# Designing a nanobody against an SRPBCC family protein

The target is an SRPBCC family protein from Candidatus Rokubacteria bacterium.

Target sequence: MPPLSHCVTAECAVPARRAYAFLADGLEVGRWALGSFAASKVGRNLFRGRSLFDGTDVLYRPVGDAARLIVDYHVGTKPQALAPRVMARVVPGEATGRDKGSCLVTLVAWRDASMSEARWERLVACHEVEIRLVQALLAEGKGP

Starting nanobody, numbered sequentially along the chain: EVQLVESGGGLVQAGGSLRLSCVASGITHDINVTAWYRQPPGNERDWVATIVEDIIFYADSVKGRFTVSRDNAKNTLYLQMNSLEPEDTATYYCWDFFSRIWGQGTLVTVSS

Folding the sequences together gives this model.
Amino acid sequence: MPPLSHCVTAECAVPARRAYAFLADGLEVGRWALGSFAASKVGRNLFRGRSLFDGTDVLYRPVGDAARLIVDYHVGTKPQALAPRVMARVVPGEATGRDKGSCLVTLVAWRDASMSEARWERLVACHEVEIRLVQALLAEGKGP
Amino acid sequence: EVQLVESGGGLVQAGGSLRLSCVASGITHDINVTAWYRQPPGNERDWVATIVEDIIFYADSVKGRFTVSRDNAKNTLYLQMNSLEPEDTATYYCWDFFSRIWGQGTLVTVSS
Repeated sequence: MPPLSHCVTAECAVPARRAYAFLADGLEVGRWALGSFAASKVGRNLFRGRSLFDGTDVLYRPVGDAARLIVDYHVGTKPQALAPRVMARVVPGEATGRDKGSCLVTLVAWRDASMSEARWERLVACHEVEIRLVQALLAEGKGP
Repeated sequence: EVQLVESGGGLVQAGGSLRLSCVASGITHDINVTAWYRQPPGNERDWVATIVEDIIFYADSVKGRFTVSRDNAKNTLYLQMNSLEPEDTATYYCWDFFSRIWGQGTLVTVSS
């Protein structure tokens, strides 16, 4: 199959709205996103993180839709040229026959046409760990 | 409480080798994301390598010369540094991503 996208899902033992709030919080992104750690706010809904893999700064804007429980992450190096290459989707537990106090969280990435195979494989490996980080962080503490 | 302790730094001539260790204690998670960073004198901290579970990523400047390995029984991450150059002179730190803890650092000096 051509590697145009990657999806990974985990069940989280928190209500969907709490998982959404955590994922939509630009500072909390730095606690689970390996490409954007050490997050700081640098403008209105604009954040800077540091890549764990090359030490470069990355800018991102989490664009949330609370009604649909979706966060689009616009990512780039310049505020005017951010692109929505990553998404988080939250599904309430009861929507899939699970406990109301739980939810499913899916991370999605779409492969940029210029991305090398090695860079794509790194992103995939990171998302597989990041979903576990999200799950663990939600279970340990209170997010927003 | 998580603690990371680096060791193995020292003075070495260009072309030489050193092996650094990062010993972890107090880890309560099985999510293994750890990185090596270095801070050259008077400069900002630079990324060296990251291990994500069993997959290892290297900075271009050290690829082929540096190797990361892990001994899970000892909770120890290693950085084997070969073909050292004066530009590798720095304090080397390990970083645990989940706990957000840095080690204290170990100084490596490469003389020409």

Every structure and outcome here comes from a computed prediction of the interface, not from measurement.

## 1. F57->T and F97->W

Could you check whether F57->T with F97->W gives the target a stronger partner than the starting design?

Prediction: No, a weaker one. Threonine only grazes target F53, whereas phenylalanine rests against both F53 and R122. Tryptophan adds a hydrogen bond to the target's R31 backbone, which may not offset that loss. The starting design remains the incumbent, the best so far.

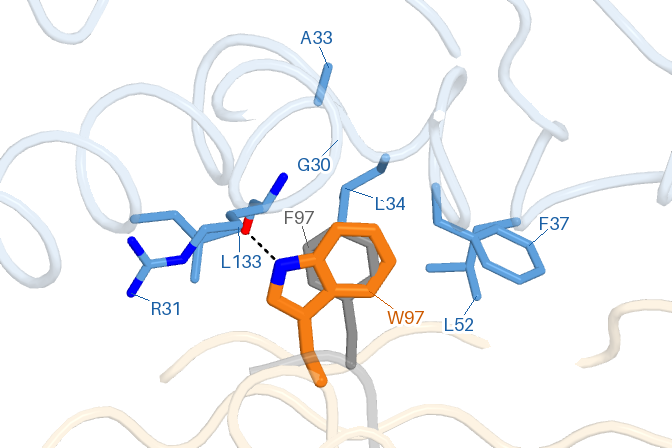
F97->W beside target R31, L34 and F37, with the old side chain gray, the new one orange and the target blue. These views use one predicted model apiece and draw its polar contacts as dashes; the text follows the consensus of the predictions, so the two can differ.

## 2. T50->D and I55->V

Is the T50->D, I55->V variant a stronger binder?

Prediction: No, it is far weaker, with no reliable placement on the target. In the incumbent, T50 lies against target L52 and F53, while I55 brushes target A125. Burying a charged aspartate beside those hydrophobic residues is probably costly.

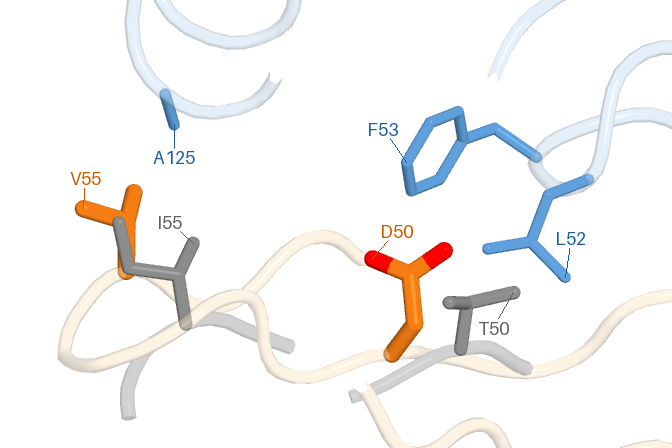
T50->D and I55->V with target L52, F53 and A125.

## 3. F97->H and R100->Q

Would you say F97->H with R100->Q is favourable for binding?

Prediction: Yes, highly favourable, and this variant becomes the incumbent. Histidine gives up phenylalanine's contacts with target W32 and L133, but hydrogen-bonds to the target backbone at G30 and R31 while touching L34, F37 and L52. Glutamine loses arginine's bond to target G30. A small polar ring seems suited to this meeting of backbone and hydrophobic side chains, although either replacement could contribute.

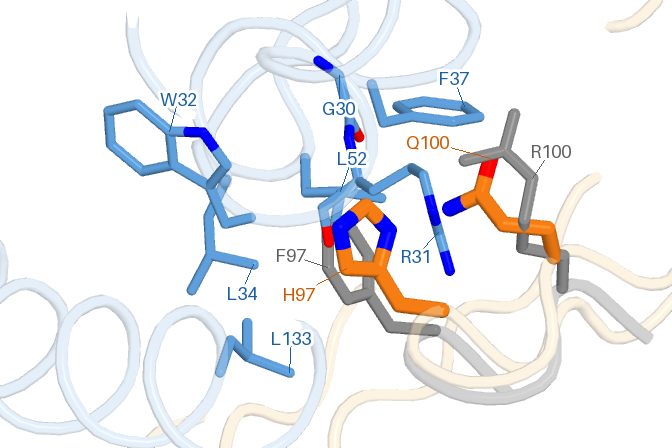
F97->H and R100->Q with target G30, R31, L34 and F37.

## 4. V33->Y and H97->T

Does V33->Y with H97->T give the target a stronger partner than the incumbent?

Prediction: No, a much weaker one, whose position is uncertain. Tyrosine may be too bulky where valine meets target L34, and threonine may be too short to reproduce histidine's bonds to the target backbone.

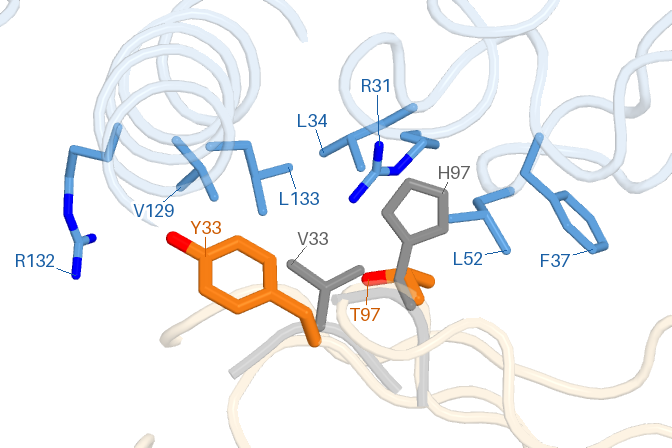
H97->T and V33->Y laid onto the earlier pose, near target R31, L34 and F37.

## 5. V52->A and F98->R

Is the V52->A, F98->R variant a stronger binder?

Prediction: No, it is weaker. Alanine keeps valine's contact with target V129 but no longer reaches L34 or C126. Arginine trades phenylalanine's packing against target A136 and L137 for a salt bridge to E140. The charge pair apparently cannot repay the lost hydrophobic contact.

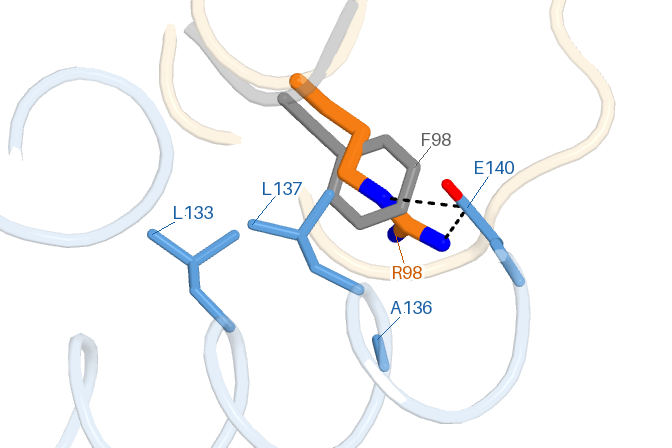
F98->R with target L133, A136, L137 and E140.

## 6. I55->T and H97->E

Could you say whether I55->T with H97->E favours binding?

Prediction: No, it is very unfavourable. Threonine loses isoleucine's contact with target A125. Glutamate still touches target L34 and L52 but lacks histidine's backbone bonds, plausibly because a carboxylate has no hydrogen to donate to a carbonyl.

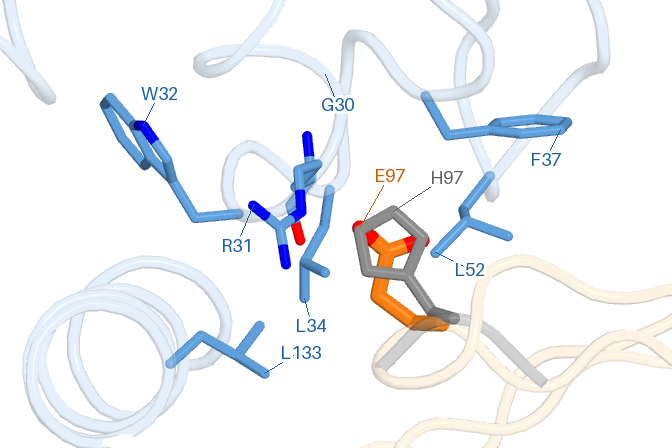
H97->E with target G30, R31, L34 and L52.

## 7. N32->L and I56->T

Can you tell whether N32->L with I56->T makes a stronger partner than the incumbent?

Prediction: No, an equivalent one, so neither replacement is kept. Binder position 32 has no lasting target contact with either side chain. Position 56 bonds to target R122 through its own backbone, which threonine does just as isoleucine does.

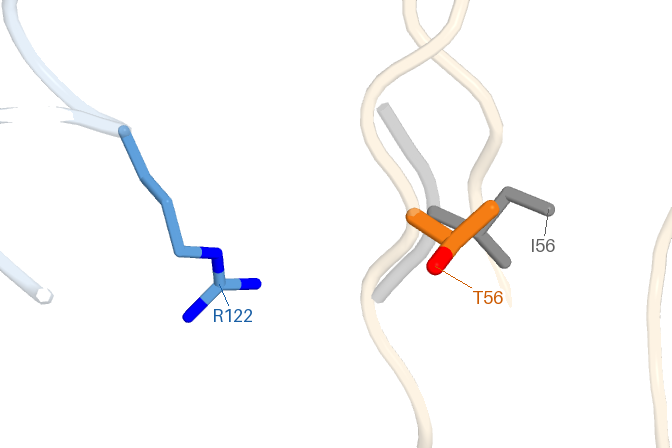
I56->T with target R122.

## 8. I55->Y and H97->W

Is the I55->Y, H97->W variant a stronger binder?

Prediction: No, it is much weaker. Tyrosine, like isoleucine, meets target A125. Tryptophan touches more of the target than histidine but loses the bond to G30, and binder V52 and F57 both leave target C126. The larger rings may push the surfaces out of register.

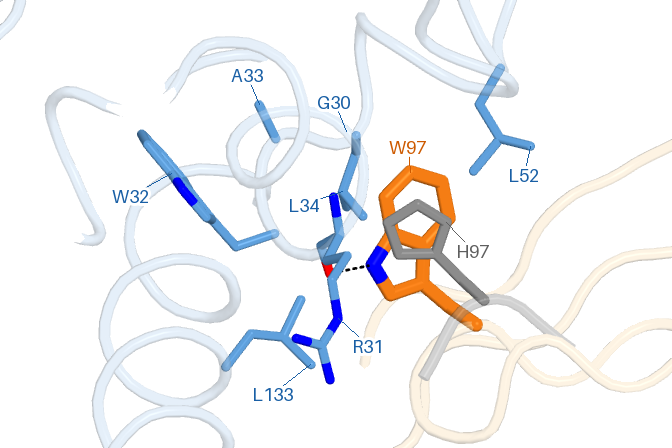
H97->W with target G30, R31, W32 and L133.

## 9. F57->M and Q100->D

Is F57->M with Q100->D a favourable change for binding?

Prediction: No, it is strongly unfavourable. Methionine retains target F53 and R122 but misses C126, and aspartate loses glutamine's light touch on target G30 and R31. Binder H97 also loses its G30 bond and some packing, suggesting that the damage spreads beyond the replaced residues.

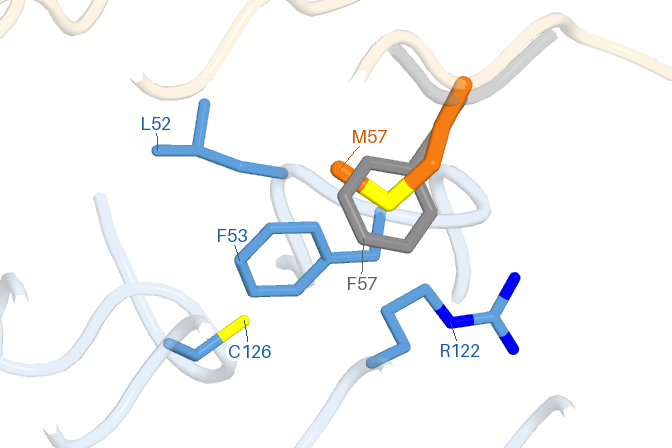
F57->M with target F53, R122 and C126.

## 10. T50->L and V52->K

Could you check whether T50->L with V52->K gives the target a stronger partner?

Prediction: No, a far weaker one, with no dependable bound arrangement. Leucine lacks the hydroxyl of binder T50, which bonds to the backbone of target L52. Lysine brings length and charge to where valine nestles among target L34, C126 and V129. Either could spoil the fit.

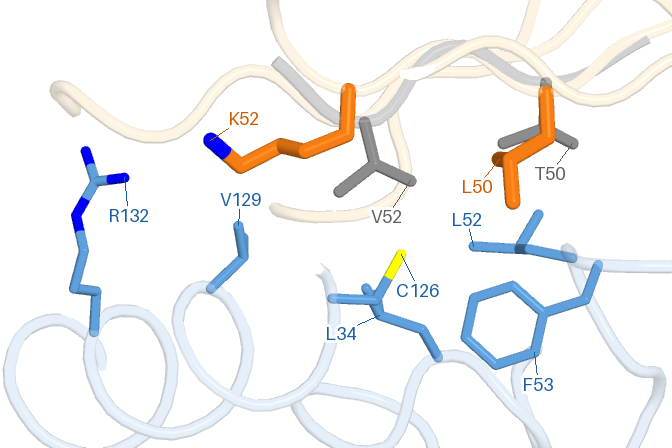
V52->K and T50->L laid onto the earlier pose, near target L34, L52, C126 and V129.

## 11. T34->N and I56->L

Is the T34->N, I56->L variant a stronger binder?

Prediction: Yes, stronger, and it becomes the incumbent. Neither residue at binder position 34 holds a target contact, and leucine preserves the backbone bond to target R122. Elsewhere, binder I55 gains target C126 while binder V33 leaves target L34. These small shifts do not clearly explain the gain.

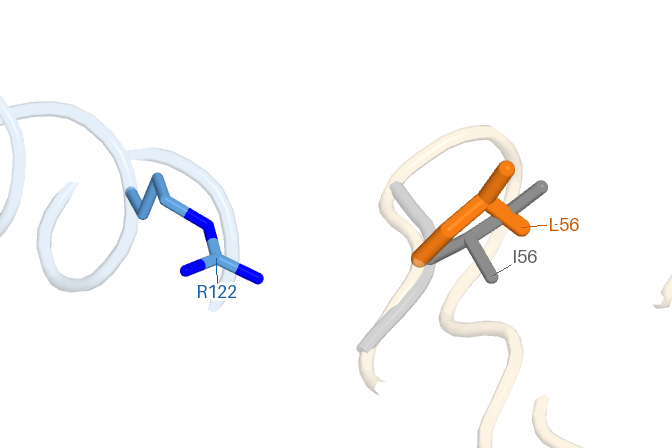
I56->L with target R122.

## 12. N34->S and L56->I

Would you call N34->S with L56->I favourable for binding?

Prediction: No, unfavourable. Binder position 34 stays out of steady contact, while position 56 loses its bond to target R122 and I55 leaves target A125. Isoleucine makes that bond in earlier designs, so the loss may reflect loop shape more than the side chain alone.

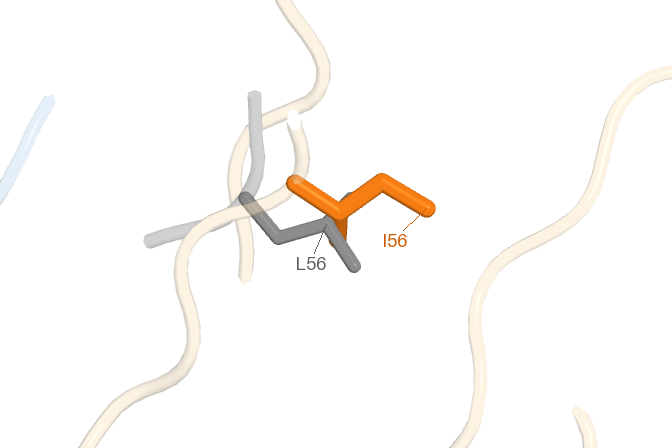
L56->I, with no target residue close enough to draw.

## 13. L56->I and F98->P

Does L56->I with F98->P give the target a stronger partner than the incumbent?

Prediction: No, a weaker one. Phenylalanine spans target L133, A136, L137 and E140 along a helix, whereas proline reaches only L133. Position 56 again loses its bond to target R122. Both losses could matter.

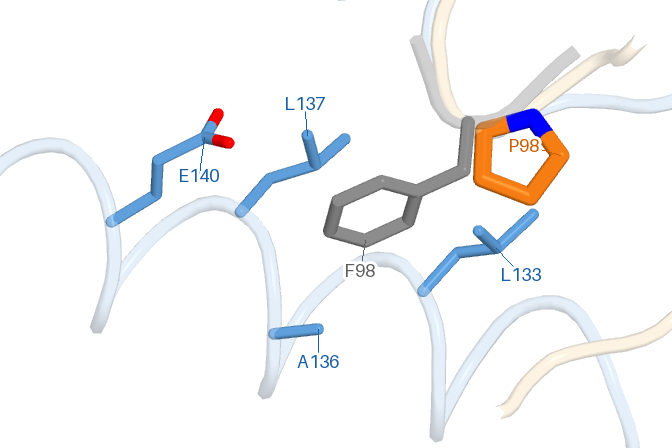
F98->P with target L133, A136, L137 and E140.

## 14. N34->R and H97->F

Is the N34->R, H97->F variant a stronger binder?

Prediction: No, it is weaker. Arginine, like asparagine, finds no stable target contact. Phenylalanine adds packing against target W32 and L133 but cannot make histidine's bonds to G30 and R31. This suggests that those bonds are worth more here than extra hydrophobic surface.

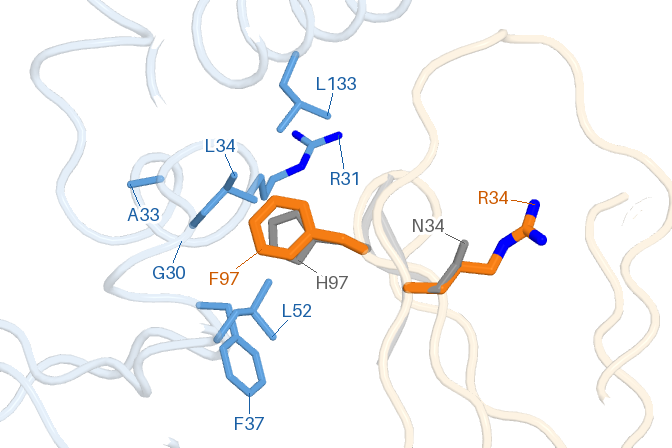
H97->F and N34->R with target G30, R31, F37 and L133.

## 15. N32->L and L56->P

Could you say whether N32->L with L56->P favours binding?

Prediction: No, it is very unfavourable. Position 32 still makes no lasting contact. Proline loses the backbone bond to target R122, and neighbouring I55 leaves target A125 and C126. Since N32->L also appears in the neutral variant 7, proline's constrained backbone is the likelier cause.

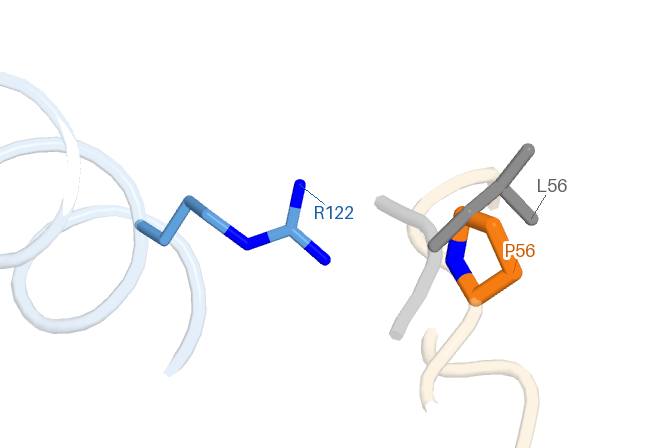
L56->P with target R122.

## 16. H97->E and F98->Y

Can you tell whether H97->E with F98->Y makes a stronger partner than the incumbent?

Prediction: No, a much weaker one. Glutamate abandons histidine's site for a hydrogen bond to target S40 and a salt bridge to R48. Tyrosine leaves the helix that phenylalanine covers and merely skims target A38 and R50. The binder appears displaced, so the new bonds need not signal a better fit.

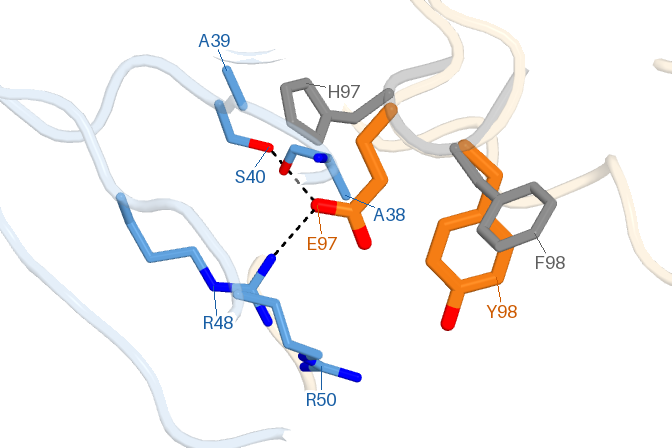
H97->E and F98->Y, with the old binder laid onto the new pose, near target A38, S40, R48 and R50.

## 17. D30->M and F57->S

Is the D30->M, F57->S variant a stronger binder?

Prediction: No, it is weaker. Methionine only brushes target R132, to which binder D30 makes a backbone bond. Serine touches target F53 and bonds to its backbone, but gives up the ring's contacts with R122 and C126, probably a poor exchange.

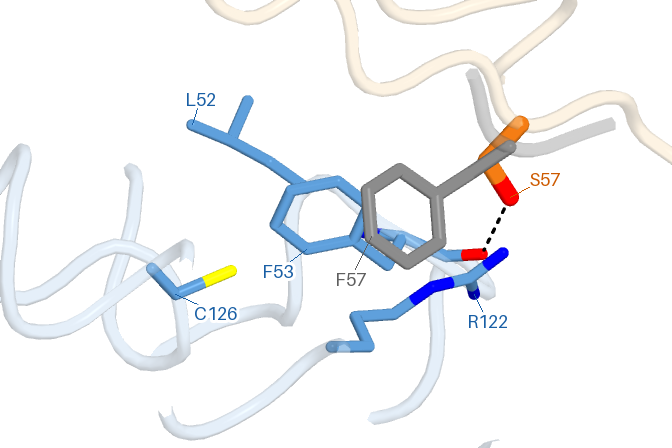
F57->S with target F53, R122 and C126.

## 18. E53->Y and F98->D

Is E53->Y with F98->D a favourable change for binding?

Prediction: No, it is highly unfavourable, and no convincing complex emerges. Tyrosine cannot form glutamate's salt bridge to target R132. Aspartate would put a negative charge beside the target's hydrophobic L133 and L137 and acidic E140, a likely mismatch.

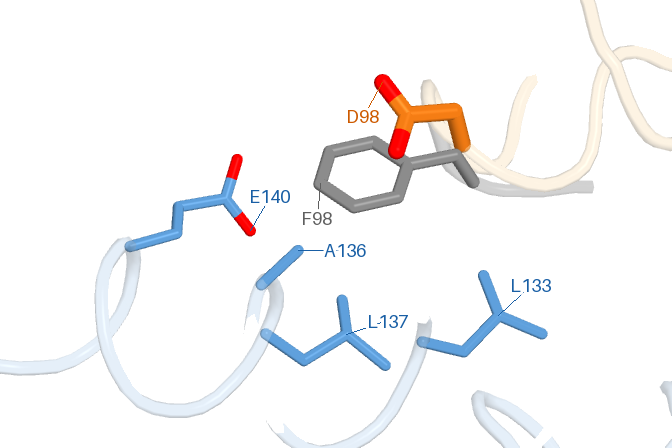
F98->D laid onto the earlier pose, near target L133, L137 and E140.

## What this target wants

The best design is variant 11, which carries T34->N, I56->L, F97->H and R100->Q. It is predicted to bind far better than the start, with a confidently modelled interface.

Final sequence: EVQLVESGGGLVQAGGSLRLSCVASGITHDINVNAWYRQPPGNERDWVATIVEDILFYADSVKGRFTVSRDNAKNTLYLQMNSLEPEDTATYYCWDHFSQIWGQGTLVTVSS

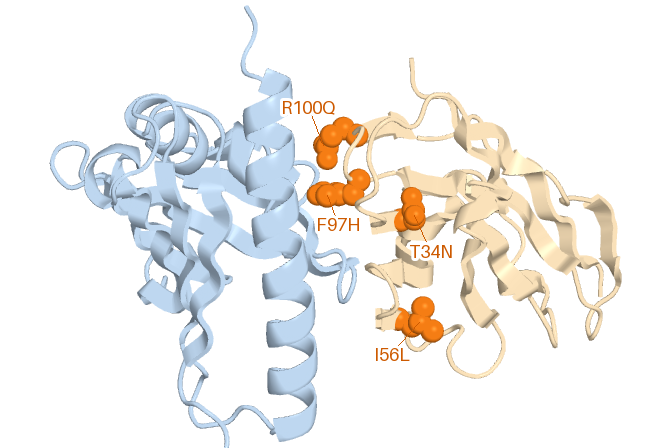
The final complex, with the target pale blue, the binder pale orange and side chains that differ from the start as orange spheres.

Because replacements come in pairs, preferences at single positions are inferences. In CDR3, the predictions favour histidine at 97, which both packs and bonds to the backbone of target G30 and R31. They also favour phenylalanine at 98, lying along the target helix from L133 to E140.

In CDR2, they favour a small hydroxyl-bearing residue at 50 against target L52, a compact hydrophobic one at 52 against target L34, C126 and V129, and an acidic one at 53 facing target R132. Isoleucine at 55, leucine at 56 and phenylalanine at 57 engage the target helix from R122 to C126. Binder I31, Y37, W47, W95 and W102 add packing but are never varied.

The predictions argue against charge at binder positions 50, 52 and 98, glutamate or a larger ring at 97, proline at 56 or 98, and removing the ring at 57. A new hydrogen bond or salt bridge is not expected to help if it costs the close fit around it.